The target is a DUF736 domain-containing protein from Bradyrhizobium sp.

Target sequence: MGPWTGRDRDSDQTFTRAEDGSFTGTIKTLSLNVKARLLPAEPSQSEKAPNLRVMAGTIEIGAAWQRTSKENTIYHSVKLDDPSFPAPIYANLVAVDDAYALVWSR

Starting minibinder sequence: SNKRAFNVPLDFDSEKLSEEEGDEMIDVLAKAFAKVLKEAEEEGLSEEETQRKITNAFQKALDKFLKKIQ

Predicted complex (target, then binder):
Amino acid sequence: MGPWTGRDRDSDQTFTRAEDGSFTGTIKTLSLNVKARLLPAEPSQSEKAPNLRVMAGTIEIGAAWQRTSKENTIYHSVKLDDPSFPAPIYANLVAVDDAYALVWSR
Amino acid sequence: SNKRAFNVPLDFDSEKLSEEEGDEMIDVLAKAFAKVLKEAEEEGLSEEETQRKITNAFQKALDKFLKKIQ
């Protein structure tokens, strides 16, 4: 059992990367305040299958797809979608060196 | 270890970008990110100061990018 403790010191909507390749963070919006993990998904033959699952506890609330930009930057397109959301939430997870930025679009 | 993460809310309509424009936007943001991280390390900025610098730089870079493709 892998623990995950990316205990953040508090940013509302930050993610940190654990040693097992997962990301842990807090997703906070006007109506949502939940700790989440982005976990590696099972390998799939489908090109449309997500690379990561987004979990809140035992509930899957979204997915992420690894993408490669025009200049070969690897990033993740994140979609959060749960019956409790009025609409899906979209973001991009961009990594540079040892740091990550979760960039929200509206 | 990879434990630094930053939340960057940006004001733009991502649905109006083509897939190619979206990929280009990511490259613009990644360059701004790398530059700010290097500057923050050299200046010894706190994580809070670094977060603010990243947010400002991302918004400026995005605004410039959006004007370019209009």

Everything said here about structures and binding comes from computational prediction, not from measurement.

Problem: What happens when the binder's first helix takes two swaps, phenylalanine 33 to serine and leucine 37 to methionine?

Solution: The pair is expected to reduce affinity. Phe33 lies against the target's Val96, Ala99, Tyr100 and Ala101, whereas the small, polar serine reaches only Val96. Met37 gives up leucine's packing on Val96 and only grazes Asp97 and Ala99. Both swaps uncover a largely nonpolar patch, which probably explains the loss.

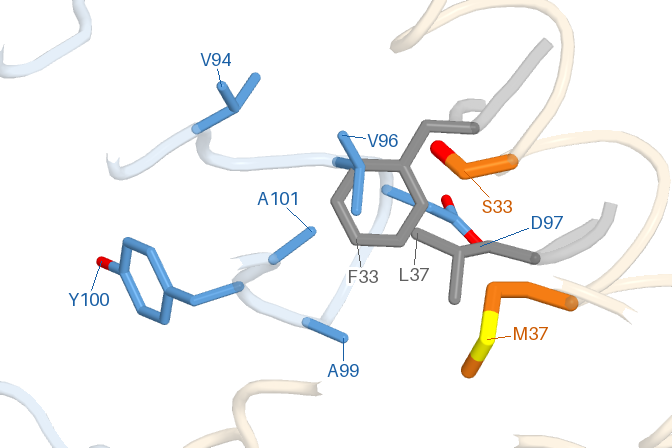
Phenylalanine 33 to serine and leucine 37 to methionine near the target's Val96, Ala99 and Ala101, with old side chains gray, new ones orange and target residues blue. These views use one predicted model apiece and draw its polar contacts as dashes; some don't hold up in repeat predictions, and the text doesn't count them.

Problem: In the binder's strand, what follows from arginine 4 to lysine and phenylalanine 6 to tyrosine?

Solution: Predicted binding holds steady. Lys4 loses arginine's contact with the target's Ala99, but the backbone hydrogen bonds persist, from position 4 to the target's Tyr100 and from position 6 to Tyr100 and Leu102. Strands pair through their main chains, which can leave room for similar side chains.

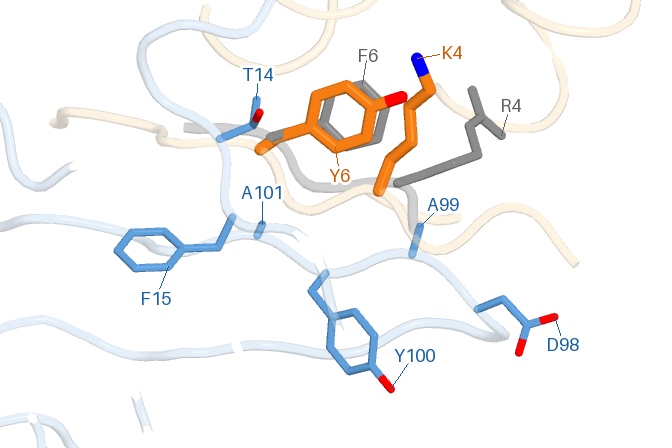
Arginine 4 to lysine and phenylalanine 6 to tyrosine beside the target's Ala99, Tyr100 and Ala101.

Problem: How does the same strand respond to lysine 3 to glycine and valine 8 to alanine?

Solution: Affinity is expected to stay about the same. Lys3 only brushes the target's Asp98, so glycine has little to lose. Ala8 keeps valine's backbone bonds to the target's Leu102 and Trp104 and still touches Val103.

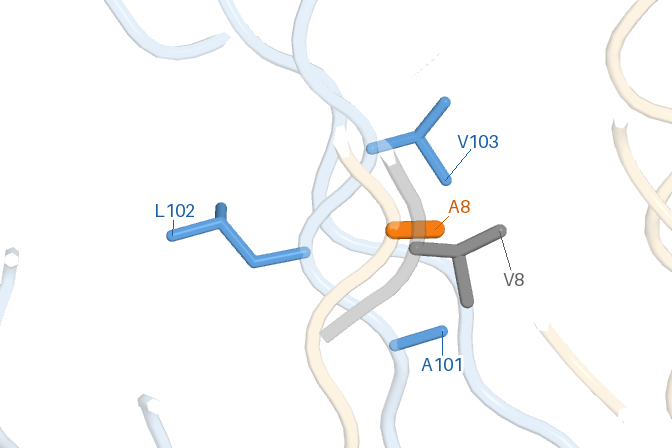
Valine 8 to alanine beside the target's Ala101, Leu102 and Val103.

Problem: What comes of glutamate 19 to aspartate and glutamate 20 to lysine, in the binder's first helix?

Solution: Little change in binding is predicted. The shorter Asp19 loses the salt bridge to the target's Arg67, and the charge reversal at position 20 removes the one to Lys70. These bridges seem to contribute little, perhaps because water competes for the charges.

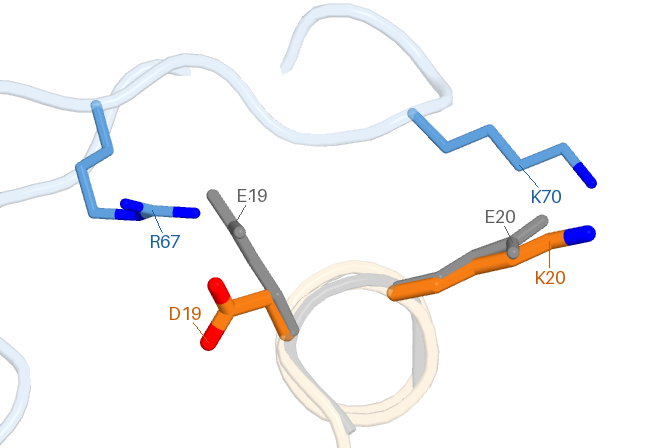
Glutamate 19 to aspartate and glutamate 20 to lysine opposite the target's Arg67 and Lys70.

Problem: Back in the strand, what is the effect of arginine 4 to asparagine and phenylalanine 6 to valine?

Solution: This step is predicted to diminish binding. Both positions keep their backbone bonds, Asn4 still meets the target's Ala99, and Val6 adds contact with Ala101. Farther off, the binder's Ile26 loses the target's Val94. The missing aromatic ring may matter, but the local contacts offer no clear explanation.

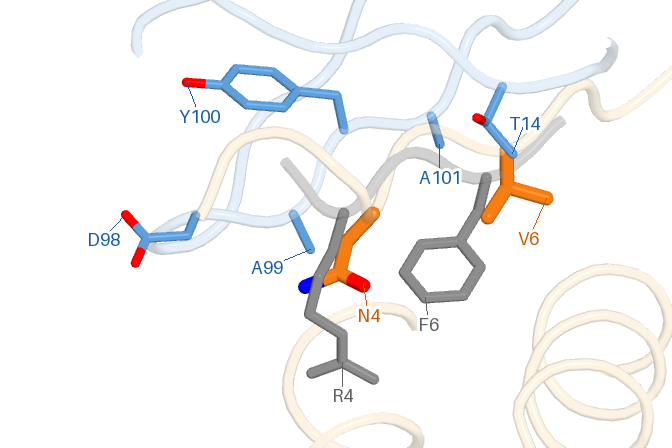
Arginine 4 to asparagine and phenylalanine 6 to valine near the target's Ala99, Tyr100 and Ala101.

Problem: How does the binder fare with serine 14 to phenylalanine, in the loop after the strand, and alanine 30 to isoleucine, in the first helix?

Solution: These swaps are expected to enhance affinity. Ser14 offers a hydrogen bond to the target's Ser105; Phe14 bonds to that residue through its backbone and also lies against Asn92, Val103, Trp104 and Ser105. Ala30 hardly reaches the target, while Ile30 settles onto Thr73 and Val94. Burying more surface probably helps, though neither swap can be credited alone. Both are carried forward in the parent sequence, the best design so far.

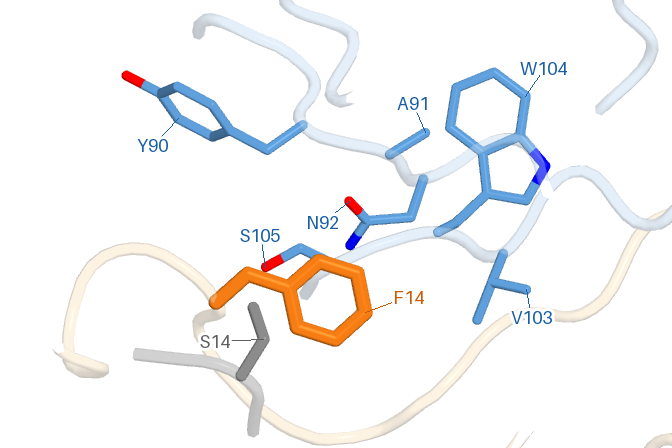
Serine 14 to phenylalanine among the target's Asn92, Val103, Trp104 and Ser105.

Problem: On this new parent sequence, what do arginine 4 to lysine in the strand and glutamate 20 to phenylalanine in the first helix do?

Solution: They leave predicted affinity roughly where it is. Lys4 again drops the target's Ala99 and retains the backbone bond to Tyr100. Phe20 rests against the target's Lys70 but cannot form glutamate's salt bridge, further suggesting that this bridge is dispensable.

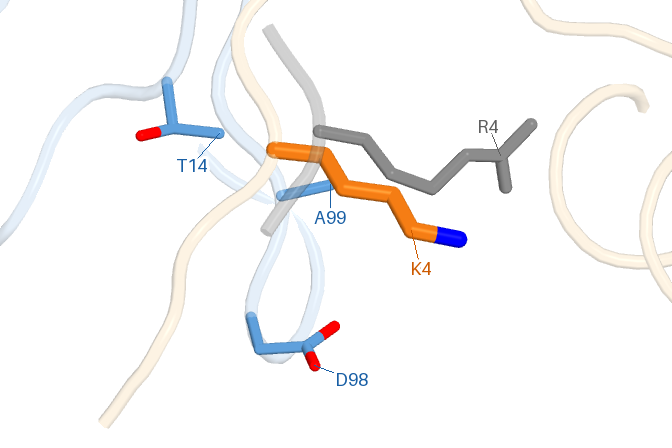
Arginine 4 to lysine near the target's Thr14, Asp98 and Ala99.

Problem: What about asparagine 2 to lysine, in the binder's N-terminal loop, with isoleucine 30 to valine in the first helix?

Solution: No real shift in affinity is expected. Asn2 only skims the target's Asp98, and Lys2 finds no lasting partner. Val30 loses the target's Thr73 but keeps Val94, so a smaller branched side chain appears sufficient.

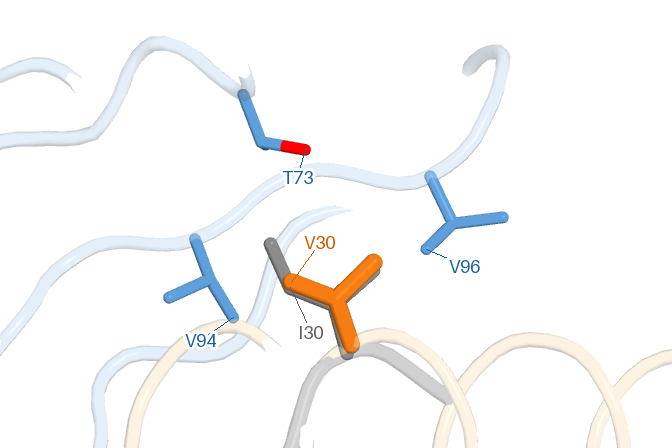
Isoleucine 30 to valine facing the target's Thr73, Val94 and Val96.

Problem: What results from arginine 4 to proline in the strand and phenylalanine 33 to methionine in the first helix?

Solution: The combination is predicted to boost binding. Pro4 lets go of the target's Ala99 but keeps the backbone bond to Tyr100. Phe33 spreads over the target's Val94 to Val96 and Ala99 to Ala101, whereas Met33 touches just Val96 and Ala101. The gains appear at the binder's N-terminus: Asn2 meets the target's Thr14 and hydrogen-bonds to Thr16, and Lys3 pairs with the backbone of Phe15. Proline may stiffen this segment, or flexible methionine may let the binder seat differently. Both swaps join the parent sequence.

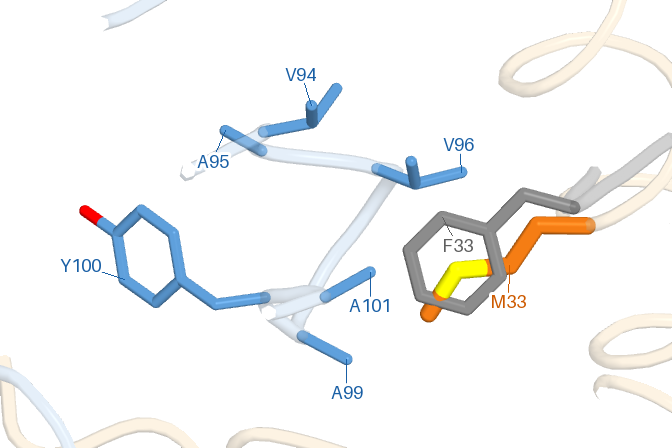
Phenylalanine 33 to methionine near the target's Val96, Ala99 and Ala101.

Problem: Where do two swaps in the binder's loops, asparagine 2 to phenylalanine and leucine 45 to isoleucine, lead?

Solution: They are expected to reduce affinity. Phenylalanine cannot make asparagine's side-chain hydrogen bond to the target's Thr16, and it loses Thr14 too. The binder's Lys3 and Ala5 lose their backbone bonds to the target's Phe15 and Gln13. Position 45 has no persistent target contact either way, so the loosened N-terminus is the likelier cause.

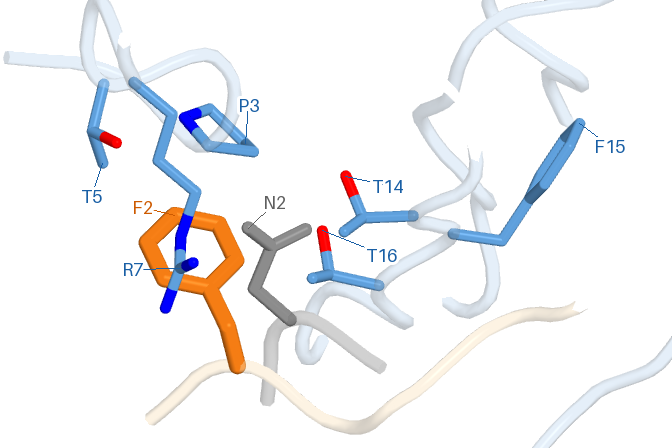
Asparagine 2 to phenylalanine beside the target's Thr14, Phe15 and Thr16.

Problem: What is the result of phenylalanine 6 to tryptophan in the strand and glutamate 15 to isoleucine in the following loop?

Solution: Together they are predicted to diminish binding. Trp6 keeps its backbone bonds but trades the target's Ala99 for Ala101, and Ile15 touches Tyr90 as glutamate does. The binder's Asn2 and Lys3 lose their bonds to the target's Thr16 and Phe15, possibly because the larger ring disturbs the strand's seating.

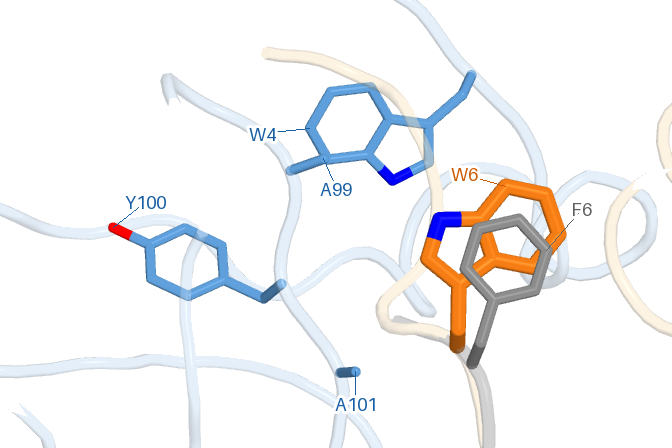
Phenylalanine 6 to tryptophan near the target's Trp4, Ala99, Tyr100 and Ala101.

Problem: How do proline 4 to arginine in the strand and phenylalanine 12 to tyrosine in the following loop play out?

Solution: The step is expected to reduce affinity. Arg4 still bonds to the target's Tyr100, and Tyr12 to Ser105 and Arg106, all through the binder's backbone. The losses lie nearby: the binder's Asn2 releases the target's Thr16, and Ala5 and Asn7 lose contacts with Gln13. Which swap is responsible is unclear.

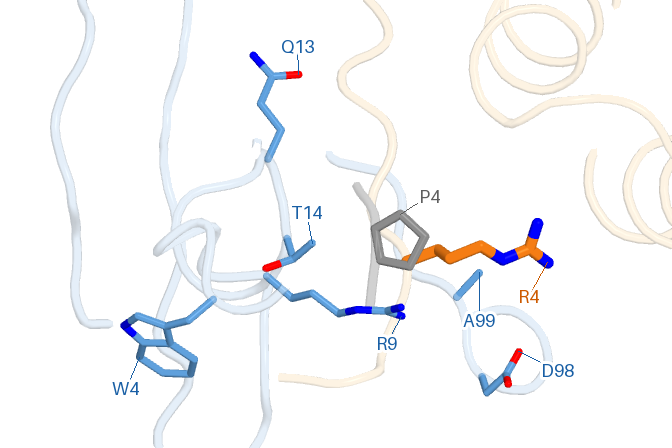
Proline 4 to arginine near the target's Arg9, Gln13, Thr14 and Ala99.

Problem: What follows from asparagine 2 to leucine at the N-terminus and aspartate 27 to phenylalanine in the first helix?

Solution: This pair is predicted to diminish binding sharply, and no reliable bound arrangement emerges. In the parent sequence, Asn2 hydrogen-bonds to the target's Thr16, and Asp27 to Ser69 and the backbone of Lys70 and Glu71. Nonpolar side chains cannot replace those bonds, so the binder plausibly loses its hold in both places.

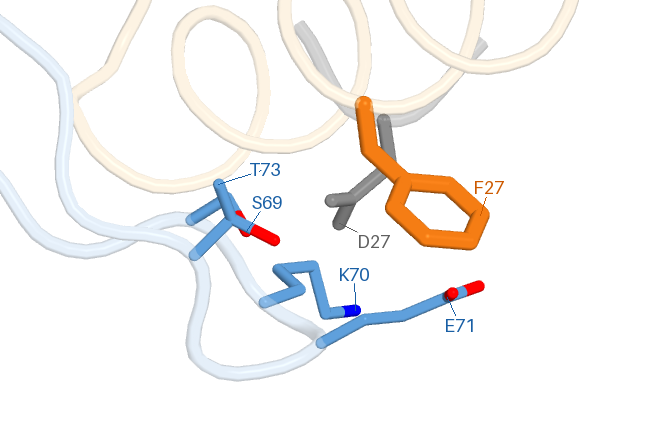
Aspartate 27 to phenylalanine, with the variant laid onto the parent sequence's pose, near the target's Ser69, Lys70, Glu71 and Thr73.

Problem: What do glutamate 15 to aspartate, in the loop, and methionine 33 to phenylalanine, in the first helix, bring?

Solution: They are expected to reduce affinity. The shorter Asp15 no longer reaches the target's Tyr90. Phe33 regains its broad footprint around the target's Val96 and Ala101, yet the binder's Asn2 and Lys3 lose their bonds to Thr16 and Phe15. Wider contact at one position need not improve the whole interface, though either swap could cause this loss.

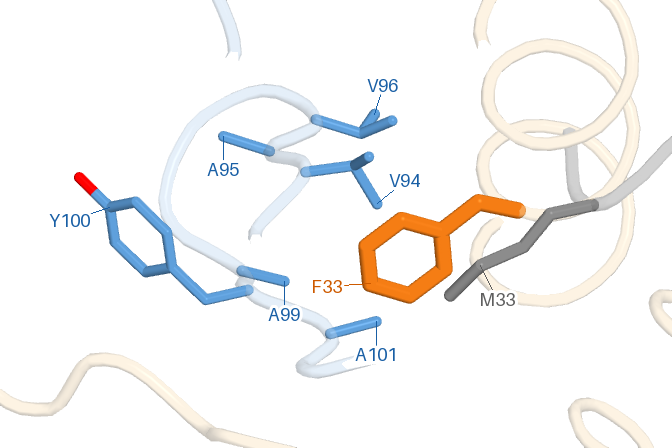
Methionine 33 to phenylalanine near the target's Val94, Val96, Tyr100 and Ala101.

Problem: What happens with lysine 3 to phenylalanine and leucine 10 to glutamate, at opposite ends of the binder's strand?

Solution: The swaps are predicted to diminish binding greatly, and the binder shifts position. Lys3 pairs with the target's Phe15 and lies against Asp98 and Tyr100; Phe3 meets only Thr14. Leu10 covers the target's Val103 and forms backbone bonds to Trp104 and Arg106, all of which Glu10 loses. A charge is probably unwelcome against that valine, and the strand also loses the bond from Pro4 to the target's Tyr100.

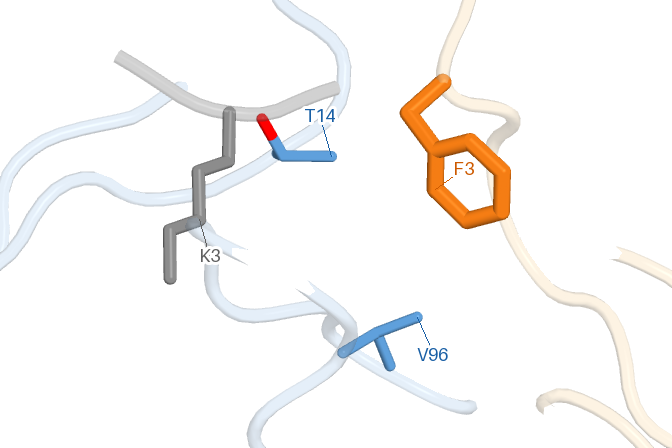
Lysine 3 to phenylalanine, with the old binder laid onto the new pose, near the target's Thr14 and Val96.

Problem: In the loop after the strand, what comes of phenylalanine 12 to leucine and phenylalanine 14 to isoleucine?

Solution: Predicted affinity hardly moves. Leu12 loses the backbone bonds to the target's Ser105 and Arg106, and Ile14 keeps only Ser105 from the ring's wider footprint. The binder's Val8 and Leu29 now reach the target's Val103, which may compensate.

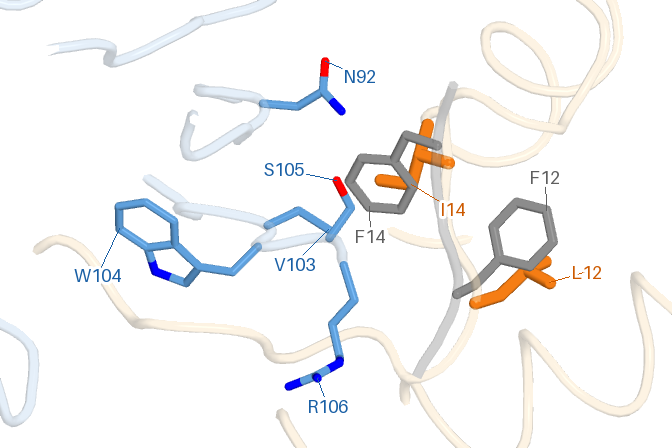
Phenylalanine 12 to leucine and phenylalanine 14 to isoleucine beside the target's Val103, Ser105 and Arg106.

Problem: How does the binder take phenylalanine 14 to valine in that loop and isoleucine 26 to valine in the first helix?

Solution: Binding is expected to be much the same. Val14 retains only the target's Ser105, while Val26 gives up Asn92 but stays on Tyr75 and Val94. Valine seems to preserve the useful nonpolar contact at position 26.

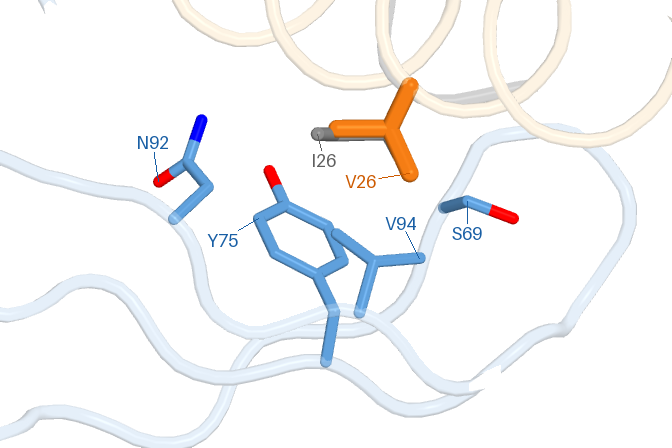
Isoleucine 26 to valine facing the target's Tyr75, Asn92 and Val94.

Problem: What is the effect of proline 4 to arginine in the strand and phenylalanine 14 to arginine in the loop?

Solution: No appreciable change in binding is predicted. Arg4 keeps the bond to the target's Tyr100 and adds one to the backbone of Gln13, despite the like charge of Arg9 nearby. Arg14 lies along the target's Tyr90, Ser105 and Arg106, leaving Asn92, Val103 and Trp104, while the binder's Leu10 and Phe12 lose backbone bonds to Arg106. Neither Pro4 nor Phe14 appears indispensable.

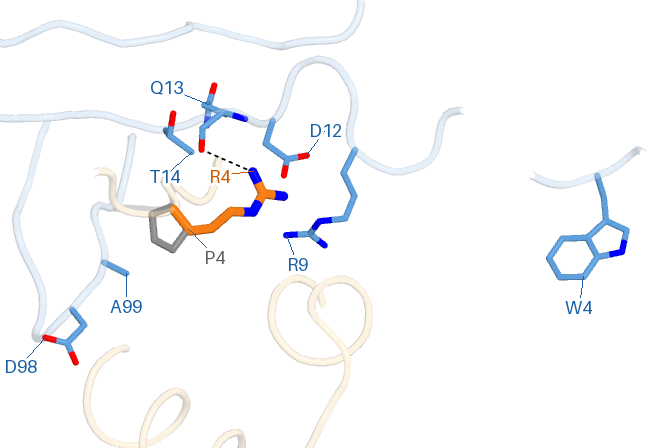
Proline 4 to arginine near the target's Arg9, Asp12 and Gln13.

The best design overall carries arginine 4 to proline, serine 14 to phenylalanine, alanine 30 to isoleucine and phenylalanine 33 to methionine. It is expected to enhance affinity greatly over the starting binder, and its interface is predicted with confidence.

Final sequence: SNKPAFNVPLDFDFEKLSEEEGDEMIDVLIKAMAKVLKEAEEEGLSEEETQRKITNAFQKALDKFLKKIQ

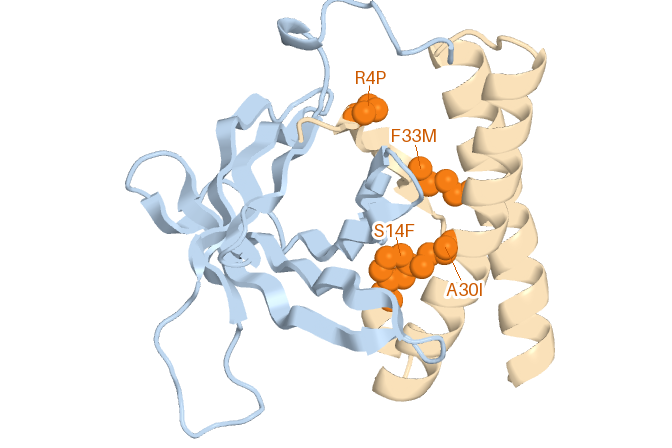
The whole final complex, with the target pale blue, the binder pale orange and side chains that differ from the start as orange spheres.

The predictions favor a binder strand that pairs with the target's Tyr100, Leu102 and Trp104 on one side and Gln13 and Phe15 on the other. Within it, they favor phenylalanine or tyrosine at position 6 and leucine at 10, with Asn2 and Lys3 holding the N-terminus against the target's Thr16 and Phe15. In the first helix, they favor isoleucine or valine at 26 and 30 and methionine at 33, covering the target's Tyr75, Val94, Val96 and Ala101, and a polar Asp27 beside Ser69. Binder positions 4, 14, 19 and 20 are more forgiving.

Since the swaps come in pairs, the cautions are inferences: avoid nonpolar replacements for the binder's Asn2 and Asp27, a charge at 10, serine at 33, and valine or tryptophan at 6. Above all, the predictions favor side chains that cover the target's nonpolar surface while leaving the strand pairing intact.